The target is the FZ domain of mouse secreted frizzled-related protein 5.

Target (residues named without a prefix): SKPPQCLDIPADLPLCHTVGYKRMRLPNLLEHESLAEVKQQASSWLPLLAKRCHSDTQVFLCSLFAPVCLDRPIYPCRSLCEAARAGCAPLMEAYGFPWPEMLHCHKFPLDNDLCIAV

Starting antibody Fv (heavy chain H: and light chain L:, each numbered sequentially): VH: EVQLVESGGGLVKPGGSLRLSCAASGFTFNLFEMHWVRQTPEKRLEWVATINEDGSETYFPDSVKGRFTISRDNAKNSLYLQMNSLRAEDTAVYYCAREGDLGVGDDDDYMNVWGQGTTVTVSS VL: DIVMTQTPLSLSVTPGQPASISCKSSQRLVDDLGITWLNWYLQKPGQSPQLLIYYASVRVSGVPDRFSGSGSGTDFTLKISRVEAEDVGVYYCMQDYEYPYTFGGGTKVEIK

The predicted pose of the binder on its target:
Amino acid sequence: SKPPQCLDIPADLPLCHTVGYKRMRLPNLLEHESLAEVKQQASSWLPLLAKRCHSDTQVFLCSLFAPVCLDRPIYPCRSLCEAARAGCAPLMEAYGFPWPEMLHCHKFPLDNDLCIAV
Amino acid sequence: EVQLVESGGGLVKPGGSLRLSCAASGFTFNLFEMHWVRQTPEKRLEWVATINEDGSETYFPDSVKGRFTISRDNAKNSLYLQMNSLRAEDTAVYYCAREGDLGVGDDDDYMNVWGQGTTVTVSS
Amino acid sequence: DIVMTQTPLSLSVTPGQPASISCKSSQRLVDDLGITWLNWYLQKPGQSPQLLIYYASVRVSGVPDRFSGSGSGTDFTLKISRVEAEDVGVYYCMQDYEYPYTFGGGTKVEIK
Repeated sequence: SKPPQCLDIPADLPLCHTVGYKRMRLPNLLEHESLAEVKQQASSWLPLLAKRCHSDTQVFLCSLFAPVCLDRPIYPCRSLCEAARAGCAPLMEAYGFPWPEMLHCHKFPLDNDLCIAV
Repeated sequence: EVQLVESGGGLVKPGGSLRLSCAASGFTFNLFEMHWVRQTPEKRLEWVATINEDGSETYFPDSVKGRFTISRDNAKNSLYLQMNSLRAEDTAVYYCAREGDLGVGDDDDYMNVWGQGTTVTVSS
Repeated sequence: DIVMTQTPLSLSVTPGQPASISCKSSQRLVDDLGITWLNWYLQKPGQSPQLLIYYASVRVSGVPDRFSGSGSGTDFTLKISRVEAEDVGVYYCMQDYEYPYTFGGGTKVEIK
């Protein structure tokens, strides 16, 4: 398969443009292979981010949509996922949006030095 | 379908009072902040009031603070604006509006909804 | 209070030609999450305002892709790549970054 590609997180990806790091890898951790696909899929999460249901929601989502560009993938730790889910899932359920399968926290490693923790 | 219908507008003398109503349907009313926005005869848009989901917090610009009160009845899906001490500059079309939906996933649920408006004229 | 200044006050556009509307805010509208709290509305003749663009650049579902919003900080632009007859009306920018929420003065778009 192809090696990872690094690119600047563009201003027209507002979900992640200000996340704190400047370069992202493709494919991302949700198997999106192009920046256009990332932009399309990420834009629907902006209203959730604007609700401020948890302080780490942006970092969590961006670790999947626009992961930091390193030689190997760096996943969110389970604790980061659980924190974002605990803060945001009740709001999402009230609006009729269940916490999606792609964000189920059991998919992510228990906390260690190689994942992104709270 | 999401609908907002305003009522209660009319002609009133300066110093008078009016109460506007907004009937909401087609969505879960108590999940949304609600707003009143007015449009003057010169076609300027002015924000008038905001009320949060359970009615515990309200916000007003200085131009109407102390004269207007916003309230909601979530059991009746209704939003209200009580306008007291009315002045000529309060003459406008008054709209109720709902904040945008969460919209996570498919984008067909996101919308910002305004009613048709009700006209308030303050004149001697 | 945040002052929203729109230019031009009116536009007369030949059908099929581009149009561009500027909105300038007296202070930045970007929050600590990077969200820009700038909205664009269109009021067609005889109708209520309708939301076209939120967060400066995100189109409401159903809004044609000929509409695009851009800008950050204090300078914002709404562009219509090819103006159609149904695009006639008054366009308003609006900030909901902080109370009191404020609108621009409006830009009337007409067909020549």

All structures and binding outcomes here are computational estimates, and none has been measured.

## Mutant 1

The starting design is the first reference. The edits are L to S at position H:102, G to Y at H:103 and D to V at H:109. In CDR-H3, H:L102 sits among P47, L48, K51, M92, Y95 and F97, H:G103 grazes S44 and F97, and H:D109 has no steady contact.

The mutant scores far below the reference. No reliable pose emerges. Replacing a well-packed leucine with small, polar serine is a likely cause, though the edits are not separated.

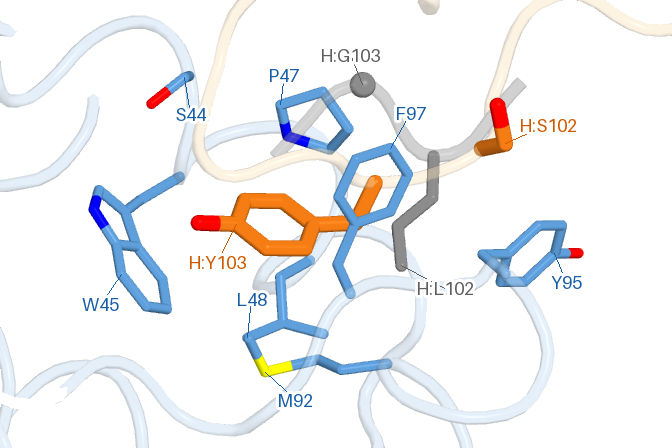
L to S at H:102 and G to Y at H:103 near P47, Y95 and F97, with old side chains gray, new ones orange and target residues blue. Each close-up shows one of several predicted models, with close polar atoms joined by dashes; some don't hold up in repeat predictions, and the text doesn't count them.

## Mutant 2

This mutant combines L to K at position H:31, E to Q at H:99 and Y to V at L:55. H:L31 lies against A94 and Y95, with a backbone hydrogen bond to Y95. H:E99 forms a salt bridge with K51, and L:Y55 covers L46 and P47.

It is expected to be a much weaker binder. Its placement is uncertain, but lost charge pairing and reduced hydrophobic packing could both contribute.

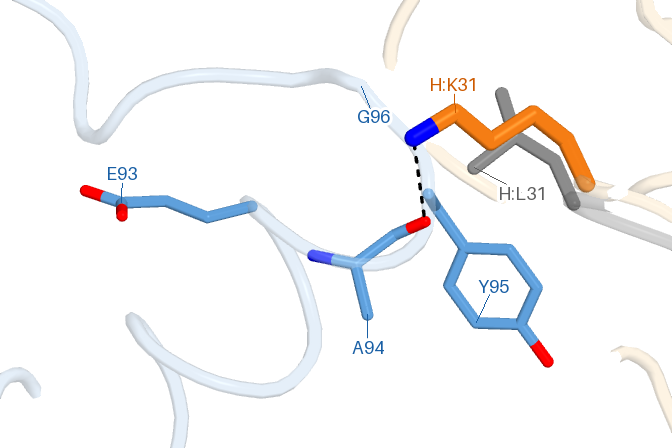
L to K at H:31 near A94 and Y95, with the old binder laid onto the new pose.

## Mutant 3

The edits are G to A at position H:103, D to R at H:109 and L to T at L:33. H:G103 brushes S44 and F97, and H:D109 lacks a partner. L:L33, in CDR-L1, rests on L49 and R52 and makes a backbone hydrogen bond to T18.

The mutant scores about level with the reference, which stays. H:R109 reaches F97 and hydrogen bonds to the Y95 backbone, while H:A103 still makes only light contact. L:T33 loses the packing but adds a backbone bond to Q58, and H:L102 leaves K51 and F97. Gains and losses may cancel.

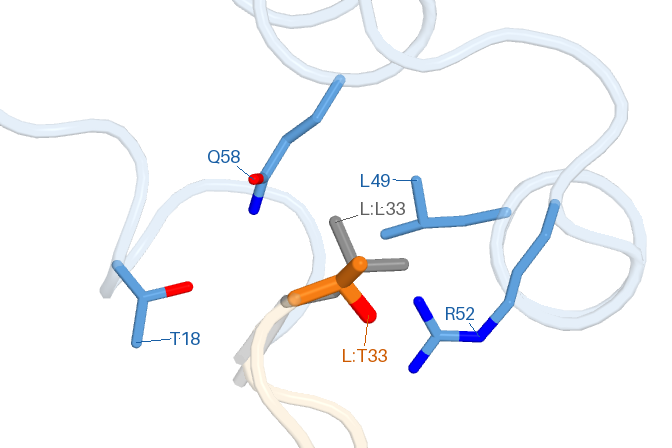
L to T at L:33 beside T18, L49, R52 and Q58.

## Mutant 4

Here F to Y at position H:32 joins D to L at H:101 and G to H at H:103. H:F32 leans on Y95, H:D101 skims P47 and Y95, and H:G103 skims S44 and F97.

The result is inferior by the score. H:Y32 keeps Y95, H:L101 meets P47 and H:H103 meets S44. However, H:L102 loses P47, and both the K51 salt bridge and the H:L31 hydrogen bond disappear. The added bulk probably shifts the loop.

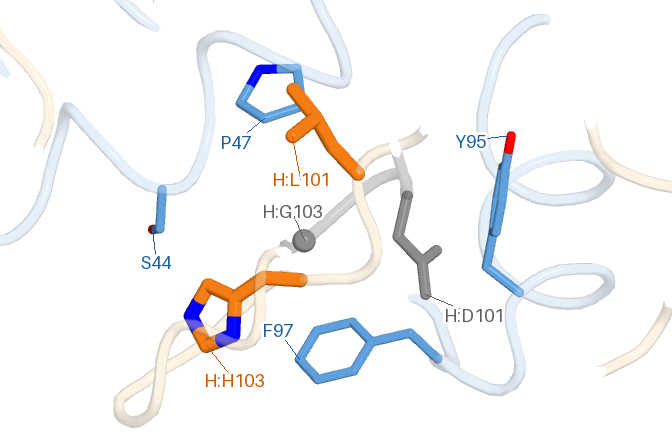
D to L at H:101 and G to H at H:103, with S44, P47, Y95 and F97.

## Mutant 5

G to A at position H:103 now comes with Y to P at L:99 and Y to F at L:101. The glycine grazes S44 and F97, and neither CDR-L3 tyrosine steadily touches the target.

Predicted binding is essentially unchanged, and the edits are dropped. The new CDR-L3 residues also stay off the target, which may explain their tolerance. H:L102 trades K51 and F97 for L91, while H:D108 gains S44 and H:Y110 gains P47.

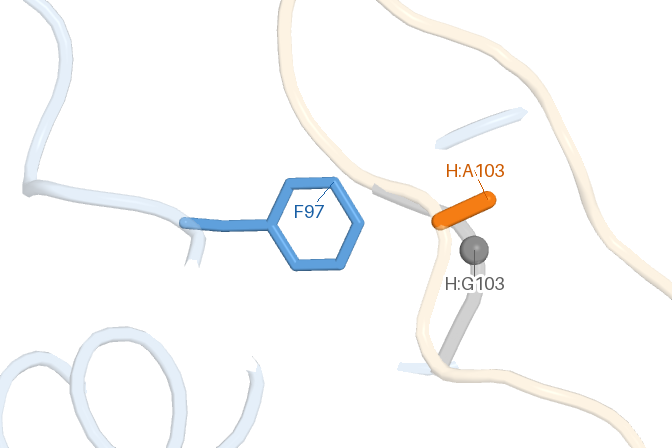
G to A at H:103 beside F97.

## Mutant 6

The only edit is M to Q at position H:111, a CDR-H3 residue without steady target contact.

This edit is predicted to boost binding, and the mutant becomes the reference. H:Q111 makes no steady contact either, but neighboring H:Y110 now rests on P47. The benefit is probably indirect, through the shape of the loop.

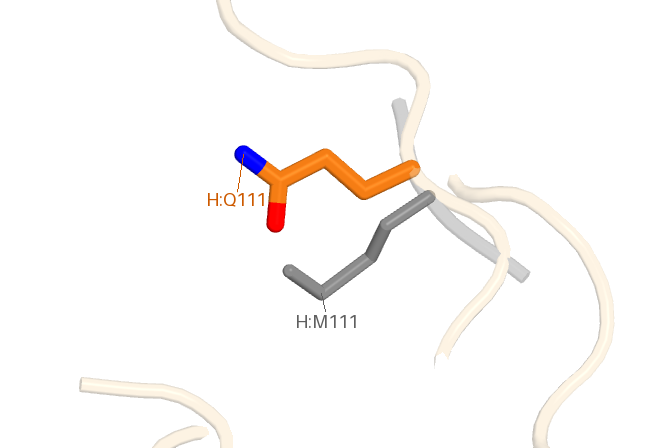
M to Q at H:111, with no target residue close enough to draw.

## Mutant 7

The edits are G to A at position H:103, V to P at H:104 and L to N at L:33. In this reference, H:G103 brushes S44, P47 and F97, and H:V104 contacts W45, L48 and M92. L:L33 lies on L49 and R52, with backbone bonds to T18 and Q58.

The mutant scores below the reference. H:A103, H:P104 and H:D106 all engage F97, but H:L102 loses it, and the proline misses L48. L:N33 keeps the backbone bonds and gives up R52. Proline may constrain the loop unfavorably, or asparagine may pack less well than leucine.

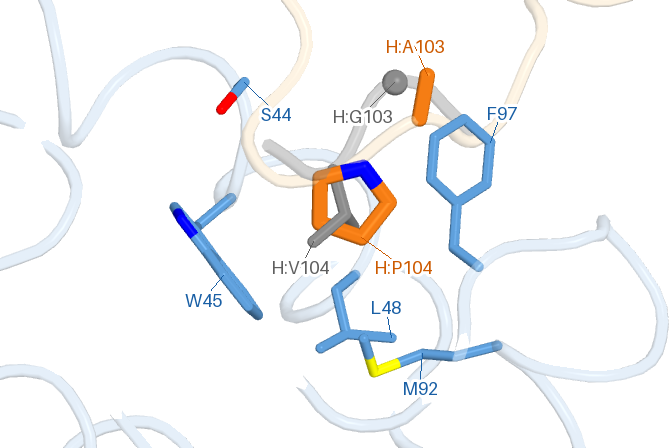
V to P at H:104 and G to A at H:103 near W45, L48, M92 and F97.

## Mutant 8

This set is E to D at position H:33, D to E at H:109 and W to Y at L:37. Neither acidic residue has a steady partner, and L:W37 presses on A50.

The mutant is superior by the score, so all three edits carry forward. The smaller L:Y37 only grazes A50, the edited acids remain unengaged, and H:D108 gains F97. These contacts do not clearly explain the improvement.

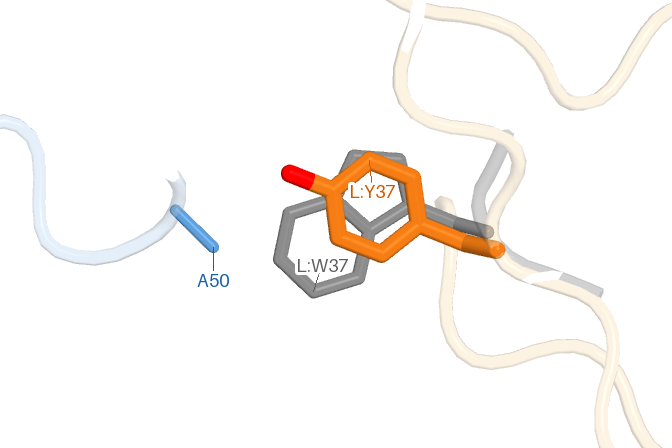
W to Y at L:37 beside A50.

## Mutant 9

The edits are L to W at position H:102, D to T at H:106 and L to T at L:33. H:L102 fills the site formed by P47, L48, K51, M92, Y95 and F97. H:D106 has no steady contact, and L:L33 engages T18, L49 and R52.

A far weaker binder is expected. The complex cannot be placed confidently. Threonine at L:33 is tolerated in mutant 3, so the bulky tryptophan is the likelier cause.

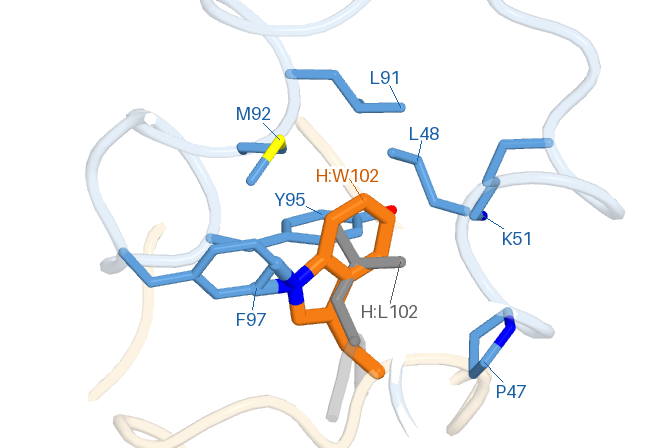
L to W at H:102 among P47, L48, M92, Y95 and F97.

## Mutant 10

This mutant carries D to V at position H:101, L to V at H:102 and D to Y at L:31. H:D101 skims P47, Y95 and F97, H:L102 occupies its largely hydrophobic site, and L:D31 forms a salt bridge with R52.

Together, the edits are predicted to diminish binding sharply. There is no dependable pose to inspect. Valine may be too short at H:102, and tyrosine cannot supply the charge that pairs with R52.

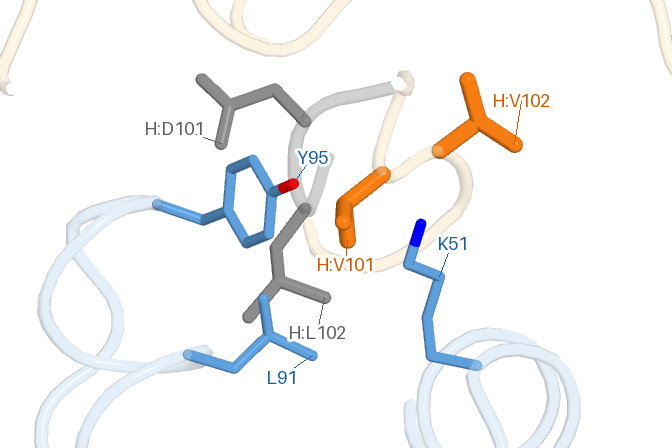
L to V at H:102 and D to V at H:101 near K51, L91 and Y95, with the old binder laid onto the new pose.

## Mutant 11

The edits are D to G at position H:101, N to E at H:112 and V to A at L:60. Of these, only H:D101 reaches the target, lightly touching P47, Y95 and F97.

The mutant scores slightly above the reference and replaces it. H:G101 brushes P47 and Y95, the other new residues stay clear, and H:E109 takes over F97 from H:D108. Glycine may ease the loop's fit, but its share of the gain is unknown.

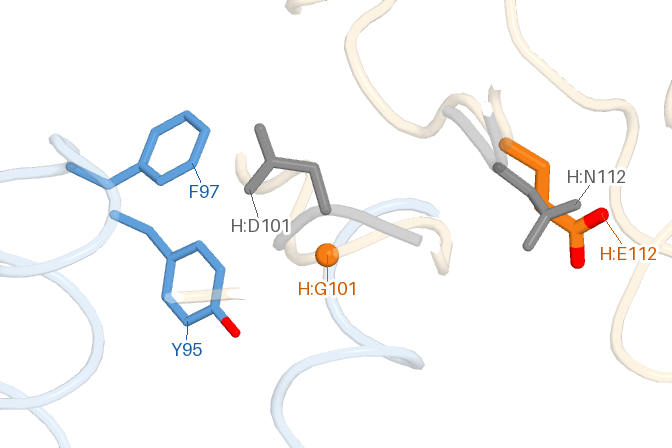
D to G at H:101 and N to E at H:112, with Y95 and F97.

## Mutant 12

G to I at position H:101 accompanies D to E at L:32 and Y to I at L:55. H:G101 grazes P47 and Y95, L:D32 pairs with R52, and L:Y55 lies over L46 and P47.

By the score, this mutant is far inferior. It has no well-defined pose. Crowding at H:101, altered salt bridge geometry and loss of the aromatic ring are all possible causes.

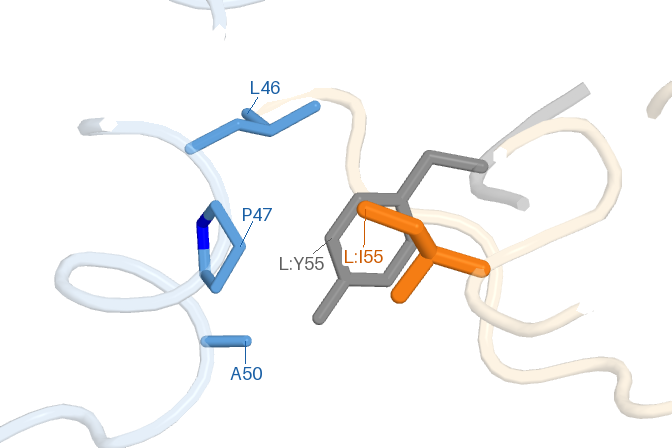
Y to I at L:55 beside L46, P47 and A50.

## Mutant 13

L to W at position H:102 is now made alone. The leucine contacts P47, L48, M92, Y95 and F97.

The mutant scores far below the reference. Tryptophan keeps most of those partners but exchanges Y95 for W45. H:L31 and H:F32 also lose Y95, while H:Y110 moves onto Y95 and F97. The large ring appears to reseat the antibody at the expense of CDR-H1, which would also fit mutant 9.

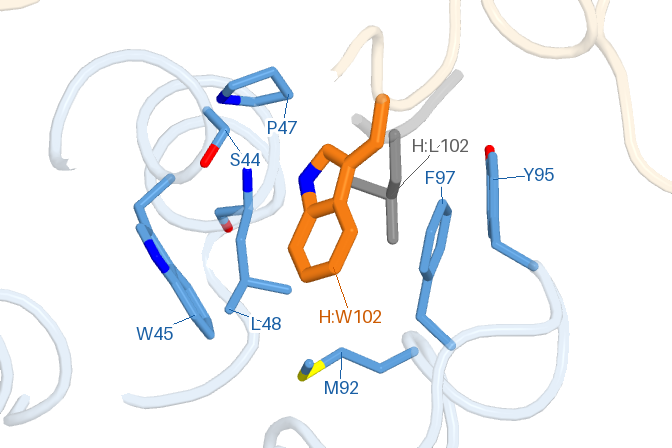
L to W at H:102 with W45, P47, L48, M92, Y95 and F97.

## Mutant 14

The single edit is G to L at position H:101, where glycine lightly touches P47 and Y95.

It is predicted to diminish binding greatly. No trustworthy pose results. Every mutant with leucine, valine or isoleucine here scores lower, suggesting that branched hydrophobic side chains disrupt this part of the loop.

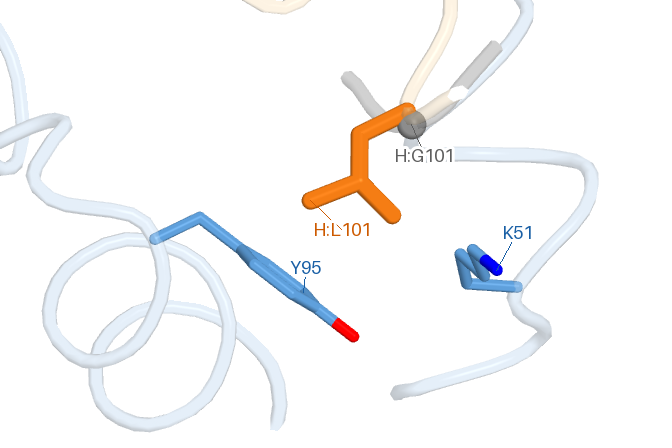
G to L at H:101 near K51 and Y95.

## Mutant 15

The edits are G to D at position H:101, D to E at H:108 and Y to L at L:97. H:G101 skims P47 and Y95, and the others have no steady partners.

The mutant is about equal by the score, so the reference stays. H:D101 grazes Y95 and F97, while H:E108 and L:L97 remain unengaged. Any advantage of glycine over aspartate seems small.

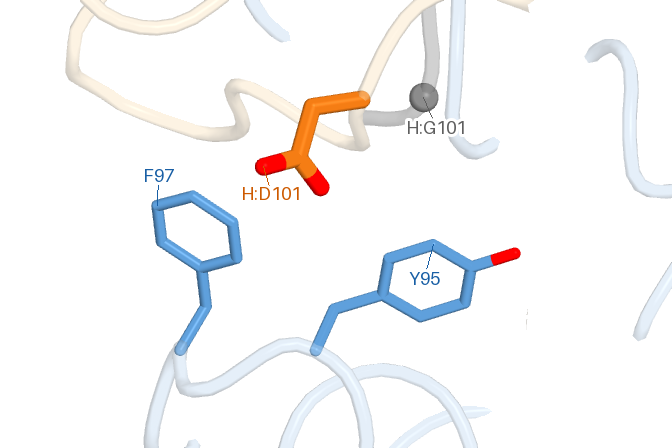
G to D at H:101 beside Y95 and F97.

## Final design

The best design is mutant 11, which also carries the edits of mutants 6 and 8. It scores far above the start, and its predicted interface is moderately confident.

Final sequence: VH: EVQLVESGGGLVKPGGSLRLSCAASGFTFNLFDMHWVRQTPEKRLEWVATINEDGSETYFPDSVKGRFTISRDNAKNSLYLQMNSLRAEDTAVYYCAREGGLGVGDDDEYQEVWGQGTTVTVSS VL: DIVMTQTPLSLSVTPGQPASISCKSSQRLVDDLGITYLNWYLQKPGQSPQLLIYYASVRASGVPDRFSGSGSGTDFTLKISRVEAEDVGVYYCMQDYEYPYTFGGGTKVEIK

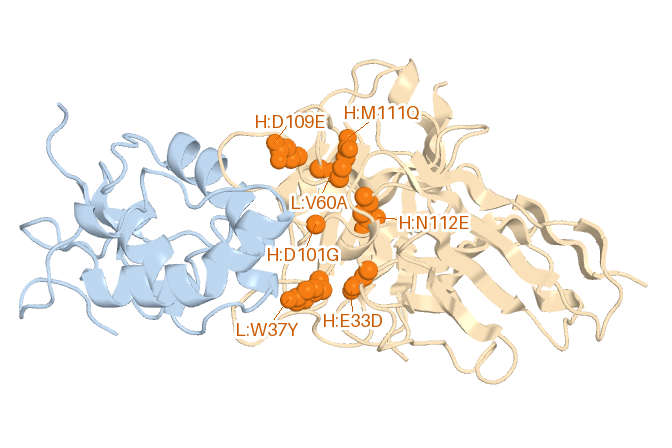
The final complex, with the target pale blue, the binder pale orange and side chains that differ from the start as orange spheres.

The predictions favor a medium-sized hydrophobic anchor, H:L102, set among P47, L48, M92, Y95 and F97, with H:V104 beside it on W45 and M92. Hydrophobic and aromatic residues surround it: H:L31 and H:F32 on Y95, L:L33 and L:I35 on L49, and L:Y55 and H:Y110 on P47. Acids meet the basic edge, with H:E99 pairing with K51 and both L:D31 and L:D32 with R52, although none is tested alone.

Predicted gains come from edits around this core, most clearly glutamine at H:111. The predictions favor glycine or aspartate at H:101 and a small residue at H:103. They argue against branched hydrophobic residues at H:101 and tryptophan at H:102 and, from combined edits only, against shrinking H:L102, replacing L:Y55 or removing the salt bridges.